Shaping a Nanobody Against a DUF1844 Protein

An aspartate juts from one helix of the target, an acidic side chain beside a nonpolar patch of leucine and valine. The target is a DUF1844 domain-containing protein from a hydrothermal vent metagenome, and the site also includes a helical surface bearing tyrosine and threonine, along with nearby loops. The binder was a nanobody, a single antibody domain with three binding loops, CDR1 to CDR3. All structures and outcomes here were computed from a model, so they are plausible predictions that no measurement has confirmed.

Target sequence: MSTEKTEDTEDLLKDSGSARGVNLGADEGSVDDTLPAPEFTTFIYSLSTTALMQMGEIDNPETNKKDKNYQLAKHTIDLLDMLKEKTKNNLTEEESKLMEGVLYDLRTCYCKIVG

Starting nanobody: QVQLQESGGGLVQAGGSLRLSCAGSGRMSLIYAMAWFRQAPGKEREFVSSIERAKGTTVYRDSVKGRFTIARDNAANAVYLQMNSLKPEDTAVYYCAAANDEFGYSYWGQGTQVTVSS

Modelled complex:
């Protein structure tokens, strides 16, 4: 199987223009260049972005395709729902509000599209 | 469906101040961070400052540290950029941007012009 591209993911980051594909708000002064510790809210935002791409609400910059898959989008929303349940009573107030807001907006978006 | 509308740009003399506002509407619960970028004529668009909506963590381009302050109002779905001690090199169109996650900005306003005269 041949490699899909002769160029690395880095070329896609350059082509997408603005800061897509780099750490948001990254400071030029970072000396360690280590990845930040995983954080719950960052993970939730990642999953919500996946659902949005699967619903076609935002473009996938790497493929430049509308890779809509509404069954996968529903699956991703259900994963978030499962995470909300599994983390019940173990979230900060701010994290809990995030989960509620994310699920509300994703479900509303899904229902309008598939509805 | 996230829309961003900038305001507050204008003409100001060097050493002066301006405050930019960006109002967001739509699915704002899905927005991880908001930011300001700027683009001067003939130059590439460059990052100015960002703020995470949940944690409030801010980042600034080195050349604006100490002069510019980004602030958020999550209840109003807004961010602001207070720009003090303005210099002619700050002249640019300033764009509000928003990101769904830590990997890039997906939503952009139309921009507001800031002109700093010597």
């Amino acid at each position: 199987m041949s490699t899909e591209k002769t160029e690395d993911t880095e070329d896609l980051l350059k082509d997408s223009g603005s800061a897509r594909g780099v750490n948001l708000g990254a400071d030029e002064g970072s000396v360690d260049d280590t990845l930040p510790a995983p954080e719950f809210t960052t993970f939730i935002y990642s999953l919500s972005t996946t659902a949005l791409m699967q619903m076609g609400e935002i473009d996938n910059p790497e493929t430049n395709k509308k890779d809509k898959n509404y069954q996968l989008a529903k699956h991703t929303i259900d994963l978030l729902d499962m995470l909300k349940e599994k983390t019940k009573n173990n979230l900060t107030e701010e994290e809990s509000k995030l989960m509620e807001g994310v699920l509300y907006d994703l479900r509303t978006c899904y229902c309008k599209i598939v509805g | 469906q996230v829309q961003l509308q900038e305001s507050g740009g204008g003409l100001v003399q060097a050493g002066g101040s301006l405050r930019l506002s960006c109002a967001g509407s739509g699915r704002m619960s899905l927005i991880y961070a908001m930011a300001w970028f700027r683009q001067a004529p003939g130059k590439e668009r460059e990052f100015v400052s960002s703020i995470e909506r949940a944690k409030g963590t801010t980042v600034y381009r080195d050349s604006v540290k100490g002069r510019f302050t980004i602030a958020r109002d999550n209840a109003a779905n807004a961010v602001y950029l207070q720009m003090n001690s303005l210099k002619p090199e700050d002249t640019a169109v300033y764009y509000c941007a928003a990101a769904n996650d830590e990997f890039g900005y997906s939503y952009w306003g139309q921009g507001t012009q800031v002109t700093v005269s010597s």

Residues are numbered sequentially along each chain, not by an antibody convention. At the start, binder Arg27, Ser29 and Leu30 in CDR1 surrounded that aspartate, target Asp105. CDR2 reached target Glu39, while CDR3 lay against target Thr42, Thr49 and the loop around Leu24. In each round, a script made substitutions in the best design so far, called the reference.

Round 1. Changing glycine 104 to aspartate in CDR3 left the ranking essentially unchanged. The glycine had only grazed target Arg20, Gly21 and Leu24, and in a shifted pose the aspartate grazed Leu24 alone. The new charge formed no salt bridge, and the starting design remained the reference.

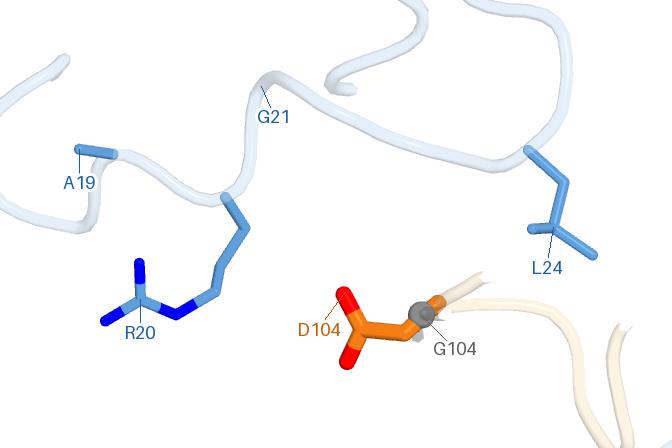
Glycine 104 to aspartate, with the old residue in gray, the new in orange, and target Ala19, Arg20, Gly21 and Leu24 in blue. In every panel, a dashed line is a polar contact in that particular model; some don't hold up in repeat predictions, and the text doesn't count them.

Round 2. Tyrosine 32 to tryptophan in CDR1, with asparagine 100 to isoleucine in CDR3, ranked far worse. The tyrosine had rested against target Leu24 and Tyr45, and the asparagine against target Thr49, but the variant could not be placed reliably. Either the larger ring or the branched, nonpolar isoleucine may have fitted poorly.

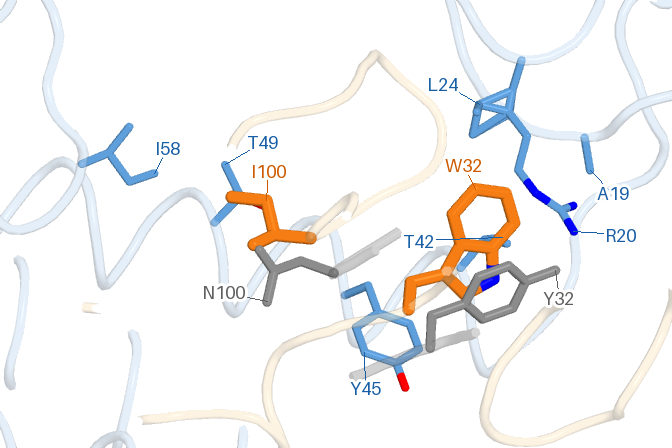
Tyrosine 32 to tryptophan and asparagine 100 to isoleucine, with target Leu24, Tyr45 and Thr49.

Round 3. Aspartate 101 to glutamine in CDR3 produced a large predicted loss. The aspartate had lain against target Thr49, whereas the glutamine variant had no dependable binding position. Since this substitution came alone, it suggested that a short side chain, a negative charge or both mattered here.

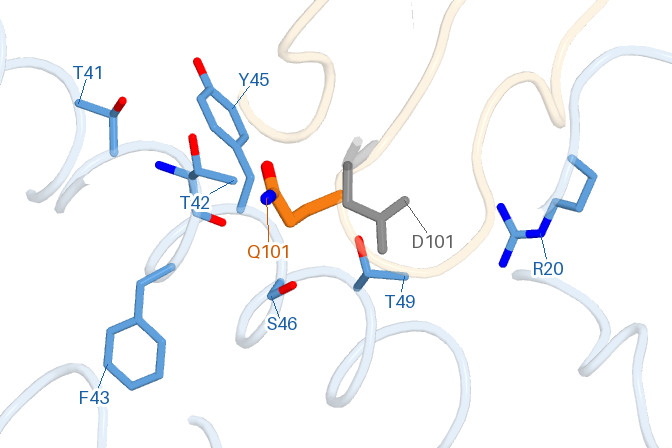
Aspartate 101 to glutamine, overlaid on the reference pose near target Tyr45, Ser46 and Thr49.

Round 4. With aspartate 101 to glycine and tyrosine 105 to valine, both in CDR3, the modelled interface deteriorated sharply. The original residues had met target Thr49 and Leu24, respectively, and no convincing arrangement emerged without them. Both substitutions removed packing surface, and glycine may also have loosened the loop.

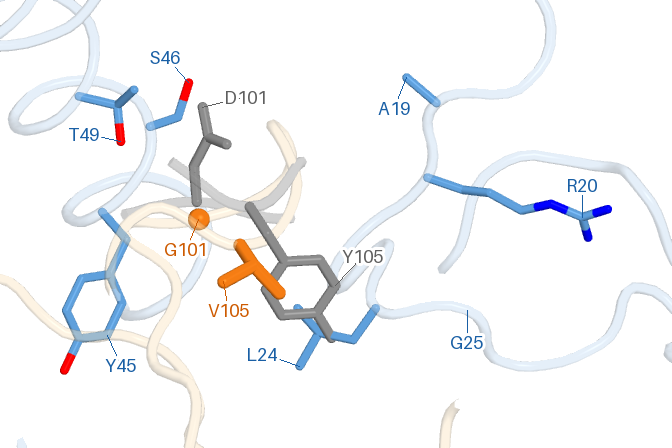
Tyrosine 105 to valine and aspartate 101 to glycine, with target Leu24, Tyr45 and Thr49.

Round 5. Arginine 27 to threonine and serine 29 to leucine in CDR1, with tyrosine 105 to leucine in CDR3, were far inferior by the score. The arginine had formed a salt bridge with target Glu57, the serine had hydrogen-bonded to target Asp105, and the tyrosine had leaned on target Leu24. The variant's placement was uncertain. Leucine might have crowded the serine's place beside target Gly101, but its effect was not isolated.

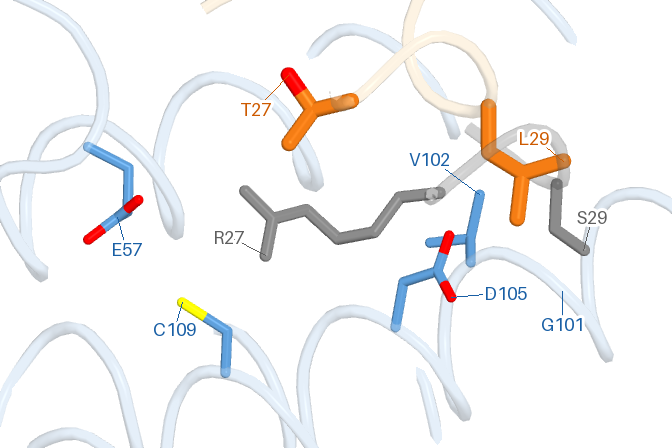
Serine 29 to leucine and arginine 27 to threonine, with target Glu57, Gly101 and Asp105.

Round 6. Serine 29 to alanine in CDR1, with phenylalanine 103 to valine and tyrosine 105 to histidine in CDR3, was predicted to destabilize the complex greatly. The serine's bonding to target Asp105, the phenylalanine's backbone bond to target Gly21 and the tyrosine's contact with target Leu24 gave way to an unresolved pose. No one substitution could be blamed.

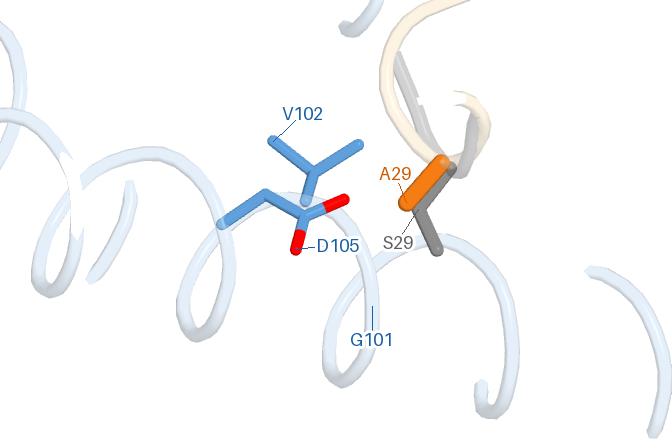
Serine 29 to alanine, overlaid on the reference pose near target Gly101, Val102 and Asp105.

Round 7. Valine 59 to tryptophan in CDR2 ranked far worse. The valine had sat against target Gly25, and the variant found no trustworthy pose. Packing on a glycine means lying close to the backbone, so there was perhaps too little room for an indole ring.

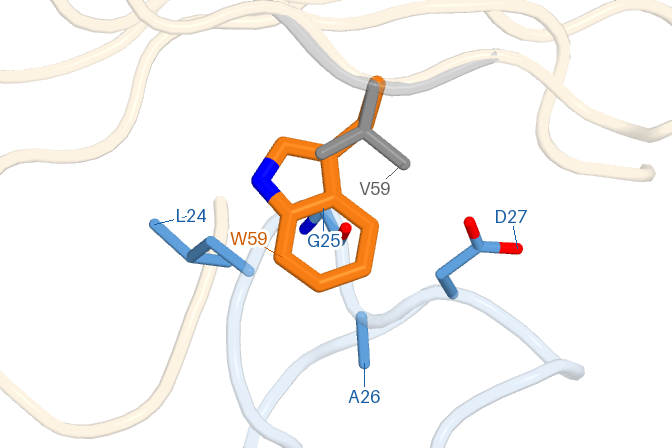
Valine 59 to tryptophan, overlaid on the reference pose near target Leu24, Gly25, Ala26 and Asp27.

Round 8. After the change of aspartate 101 to proline in CDR3, the modelled interface deteriorated severely. No reliable arrangement replaced the one in which the aspartate met target Thr49. Proline restricts the backbone, but glutamine had fared badly too, which pointed to loss of the aspartate itself as a shared cause.

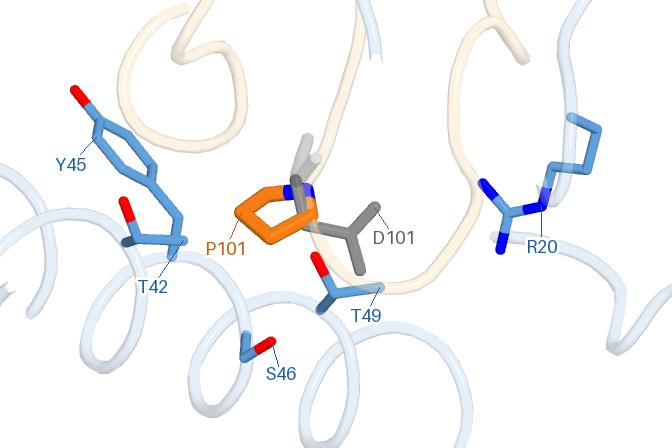
Aspartate 101 to proline, overlaid on the reference pose near target Tyr45, Ser46 and Thr49.

Round 9. Isoleucine 31 to threonine in CDR1, alanine 54 to isoleucine in CDR2 and tyrosine 107 to phenylalanine in CDR3 together ranked worse. Binder Thr31 gained a backbone hydrogen bond to target Tyr45, binder Ile54 packed on the same residue, and position 107 still only brushed target Ile58. However, the pose moved, costing binder Ser29 its backbone bond to target Asp105 and binder Tyr32 its packing on target Leu24. These losses apparently outweighed the local gains.

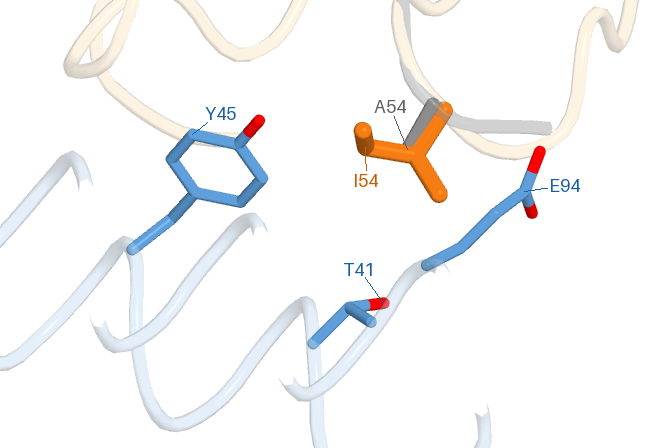
Alanine 54 to isoleucine, with target Thr41, Tyr45 and Glu94.

Round 10. Arginine 27 to alanine and serine 29 to glycine in CDR1, with glycine 104 to tyrosine in CDR3, brought a large predicted loss. The side chains that had engaged target Glu57 and Asp105 were cut back, while a bulky ring arrived where glycine had skimmed the target loop around Gly21. Either change could have explained the lack of a well-defined pose.

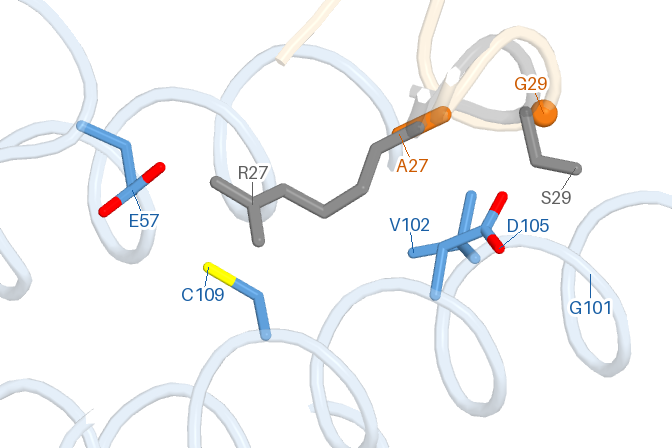
Serine 29 to glycine and arginine 27 to alanine, with target Glu57, Asp105 and Cys109.

Round 11. Tyrosine 32 to phenylalanine in CDR1, with asparagine 100 to histidine in CDR3, ranked better. Phenylalanine kept the packing on target Leu24 and Tyr45, so the hydroxyl seemed dispensable. Where asparagine had met only target Thr49, histidine also reached Leu52 and Ile58 and added a backbone hydrogen bond to Thr49. That wider reach was a plausible source of the gain, although neither substitution was tested alone. Both entered the reference.

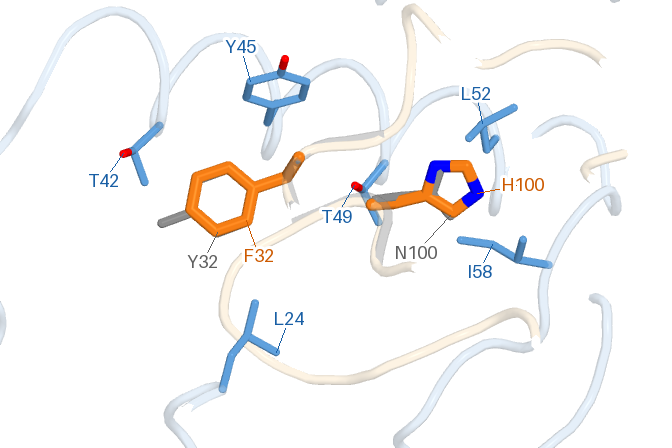
Asparagine 100 to histidine and tyrosine 32 to phenylalanine, with target Tyr45, Thr49, Leu52 and Ile58.

Round 12. Serine 29 to alanine in CDR1 ranked about level with the reference. Alanine preserved the packing on target Gly101 and the backbone bond to target Asp105, neither of which requires a hydroxyl. As the pose shifted, binder Arg27 lost its salt bridge to target Glu57, but binder Asp62 also moved away from the like charge of target Asp27. These effects may have cancelled, and the substitution was not kept.

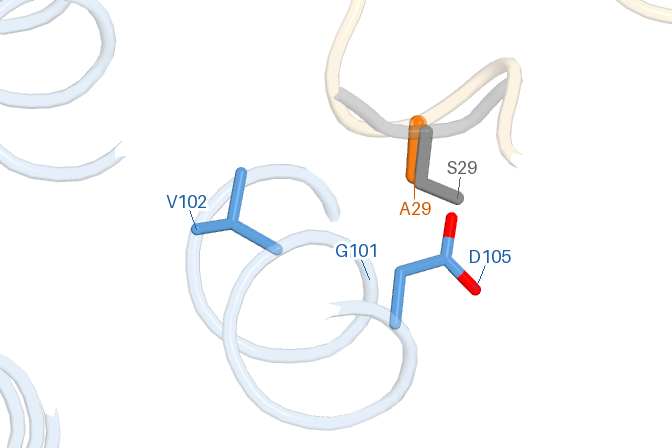
Serine 29 to alanine, with target Gly101, Val102 and Asp105.

Round 13. Arginine 27 to tyrosine in CDR1 was predicted to stabilize the complex greatly. Tyrosine gave up the salt bridge to target Glu57, retained packing on target Asp105 and Cys109, and extended it to Thr108. In the adjusted pose, binder Ser29 also settled against target Asp105. A flat ring along the helix probably suited this surface better than a flexible, charged chain. The variant became the reference.

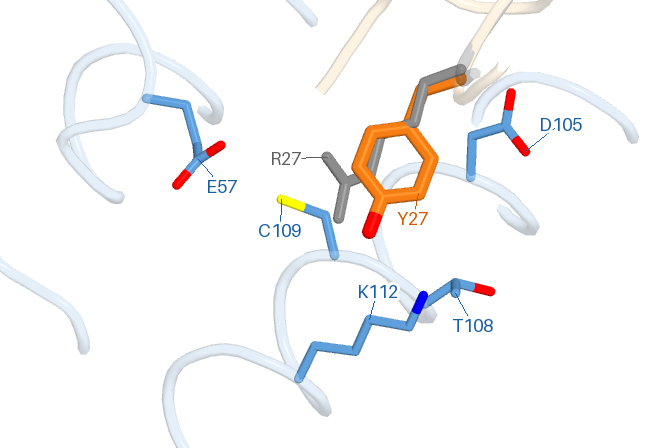
Arginine 27 to tyrosine, with target Glu57, Asp105, Thr108 and Cys109.

Round 14. Phenylalanine 32 to methionine in CDR1, with histidine 100 to tryptophan in CDR3, was far inferior by the score. Methionine held target Tyr45 but lost Leu24, and tryptophan kept the histidine's packing without its backbone bond to target Thr49. The shifted pose also put binder Glu52 near target Glu39, a likely repulsion. Binder Asp101 gained packing on target Tyr45 and a hydrogen bond to target Thr49, evidently too little to compensate.

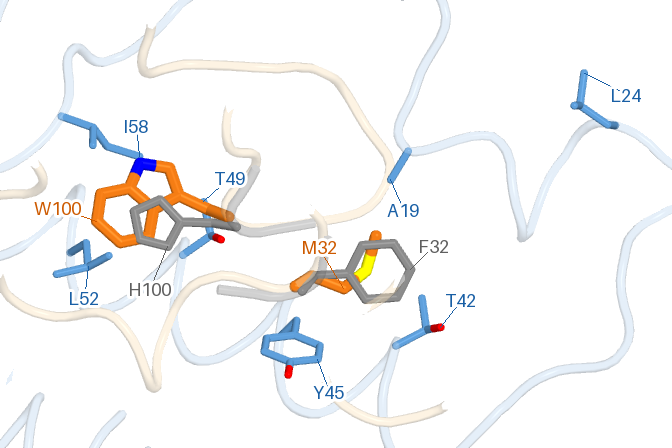
Histidine 100 to tryptophan and phenylalanine 32 to methionine, with target Leu24, Tyr45, Thr49 and Leu52.

Round 15. Tyrosine 27 to serine and leucine 30 to phenylalanine in CDR1, with serine 106 to isoleucine in CDR3, ranked far worse. The model could not settle on a placement. Serine lacked the ring that had covered target Thr108 and Cys109, and phenylalanine may have overfilled the leucine's niche among target Leu52, Val102 and Leu106. Binder Ser106 had made no consistent contact, though replacing it could have altered the loop.

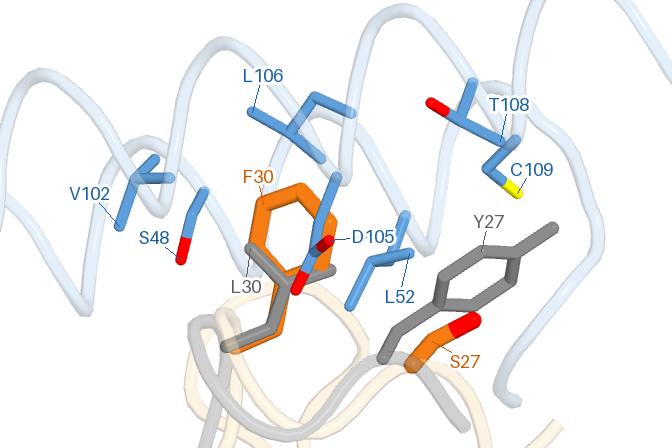
Leucine 30 to phenylalanine and tyrosine 27 to serine, overlaid on the reference pose near target Leu52, Val102, Asp105 and Cys109.

Round 16. With histidine 100 to valine, aspartate 101 to tyrosine and phenylalanine 103 to tryptophan, all in CDR3, the modelled interface deteriorated greatly. The tyrosine spread over target Thr42, Tyr45 and Ser46 and made a backbone bond to Thr49, while position 103 exchanged target Val22 for Thr49, Met53, Asn60 and Pro61. Yet valine scarcely reached the histidine's former partners, and binder Ile31 lost its backbone bond to target Tyr45. The new contacts seemed to have come at the expense of a better arrangement.

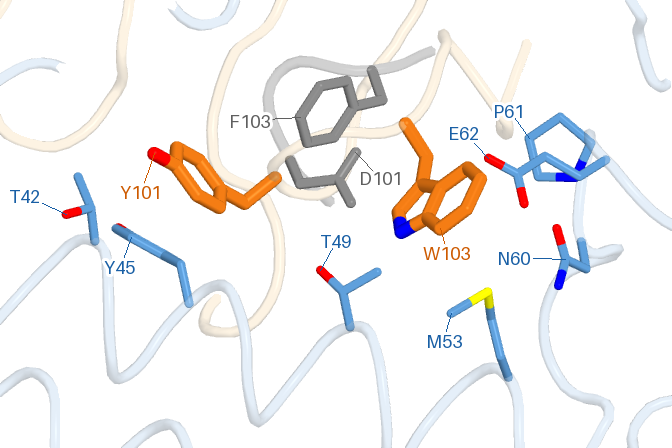
Phenylalanine 103 to tryptophan and aspartate 101 to tyrosine, with the old binder overlaid on the new pose near target Tyr45, Thr49, Met53 and Pro61.

Round 17. Leucine 30 to serine in CDR1, with glycine 104 to serine and tyrosine 105 to glutamine in CDR3, gave a large predicted loss. The leucine had filled the target's nonpolar patch, the glycine had skimmed target Val22 and Leu24, and the tyrosine had packed on that Leu24 and bonded to its backbone. No credible pose remained, possibly because polar groups had replaced so much hydrophobic surface.

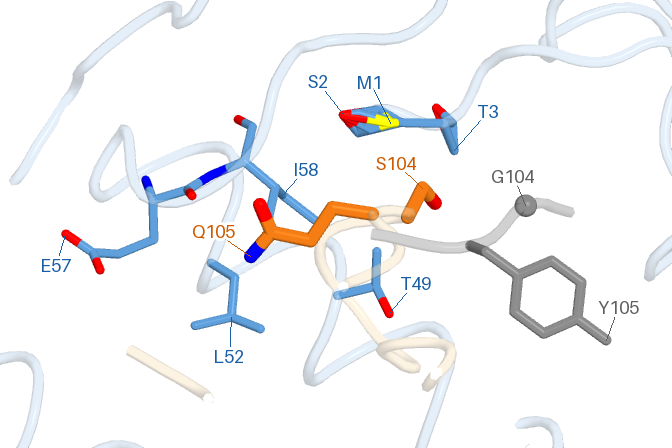
Tyrosine 105 to glutamine and glycine 104 to serine, overlaid on the reference pose, with target Thr49, Leu52, Glu57 and Ile58.

Round 18. Phenylalanine 32 to isoleucine in CDR1, with glycine 104 to serine in CDR3, was predicted to destabilize the complex severely. Like methionine, isoleucine kept target Tyr45 but lost Leu24. The serine found target Ser18 in a shifted pose, while binder Ile31 lost its backbone bond to target Tyr45. A six-membered aromatic ring at position 32 may have helped seat CDR1, although the paired substitution left this uncertain.

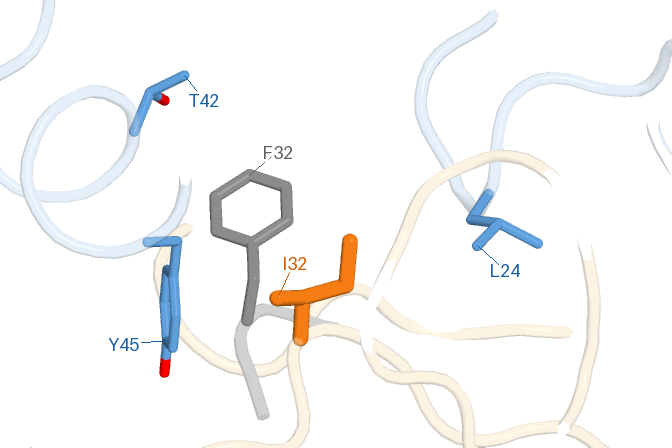
Phenylalanine 32 to isoleucine, with target Leu24, Thr42 and Tyr45.

Round 19. Serine 29 to alanine in CDR1, with phenylalanine 103 to glutamate and tyrosine 107 to leucine in CDR3, improved the modelled interface. Alanine lost the serine's side-chain bond to target Asp105 but kept the packing and backbone bond. Position 103 left target Val22 to graze Ser18 and Ala19, and position 107 lost its faint contact with target Ile58. In the shifted pose, binder Asp101 packed on target Tyr45 and hydrogen-bonded to target Thr49. Against this, packing on target Leu24 and Gly25 was lost, and binder Glu52 approached the like-charged target Glu39. The contacts did not clearly explain the gain, and alanine alone had been neutral in an earlier reference. All three substitutions were kept.

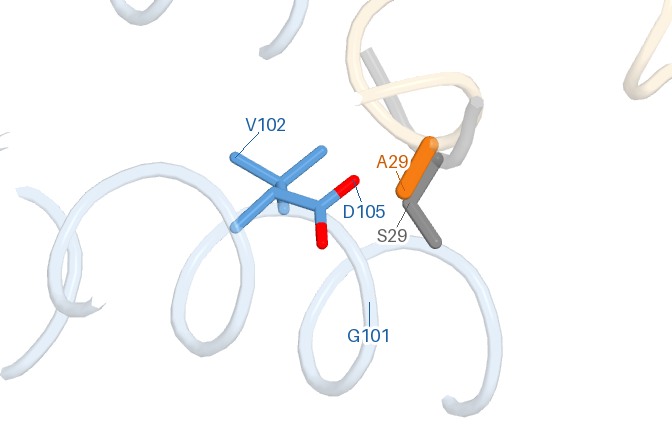
Serine 29 to alanine, beside target Gly101, Val102 and Asp105.

The design from round 19 was the best overall, ranking far better than the start, with a confidently predicted interface. It carried Tyr27, Ala29, Phe32, His100, Glu103 and Leu107.

Final nanobody: QVQLQESGGGLVQAGGSLRLSCAGSGYMALIFAMAWFRQAPGKEREFVSSIERAKGTTVYRDSVKGRFTIARDNAANAVYLQMNSLKPEDTAVYYCAAAHDEEGYSLWGQGTQVTVSS

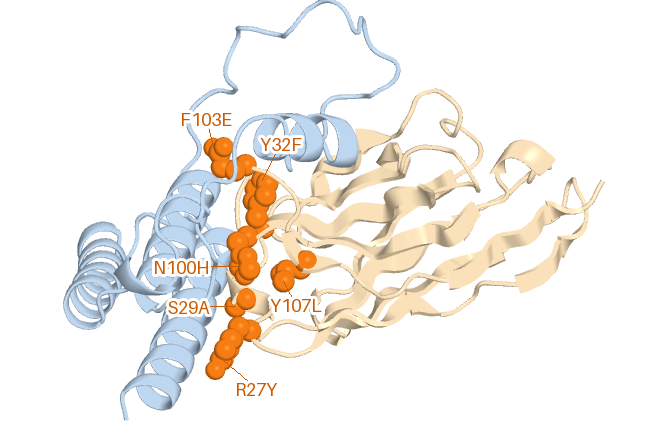
The whole final complex, with the target in pale blue, the binder in pale orange and the side chains that differ from the start as orange spheres.

Around target Asp105, the predictions favored a closely packed CDR1. This meant an aromatic ring at binder position 27, a small residue at 29 that preserved the backbone bond, and leucine at 30 in the nonpolar patch. Around target Tyr45 and Thr49, they favored a backbone bond from binder position 31, phenylalanine at 32, histidine at 100 and aspartate at 101. Salt bridges completed the modelled interface, joining binder Lys55 to target Glu39, and binder Glu52 and Glu102 to target Arg20.

The clearest things to avoid were replacing binder Asp101 and putting a bulky tryptophan at position 59. Larger or nonaromatic replacements at 32 and 100, and changes to binder Leu30 or Tyr105, also accompanied large predicted losses, although always alongside other substitutions. Added contacts were not enough in themselves: the predictions favored designs that also kept the backbone hydrogen bonds to target Asp105, Tyr45 and Thr49.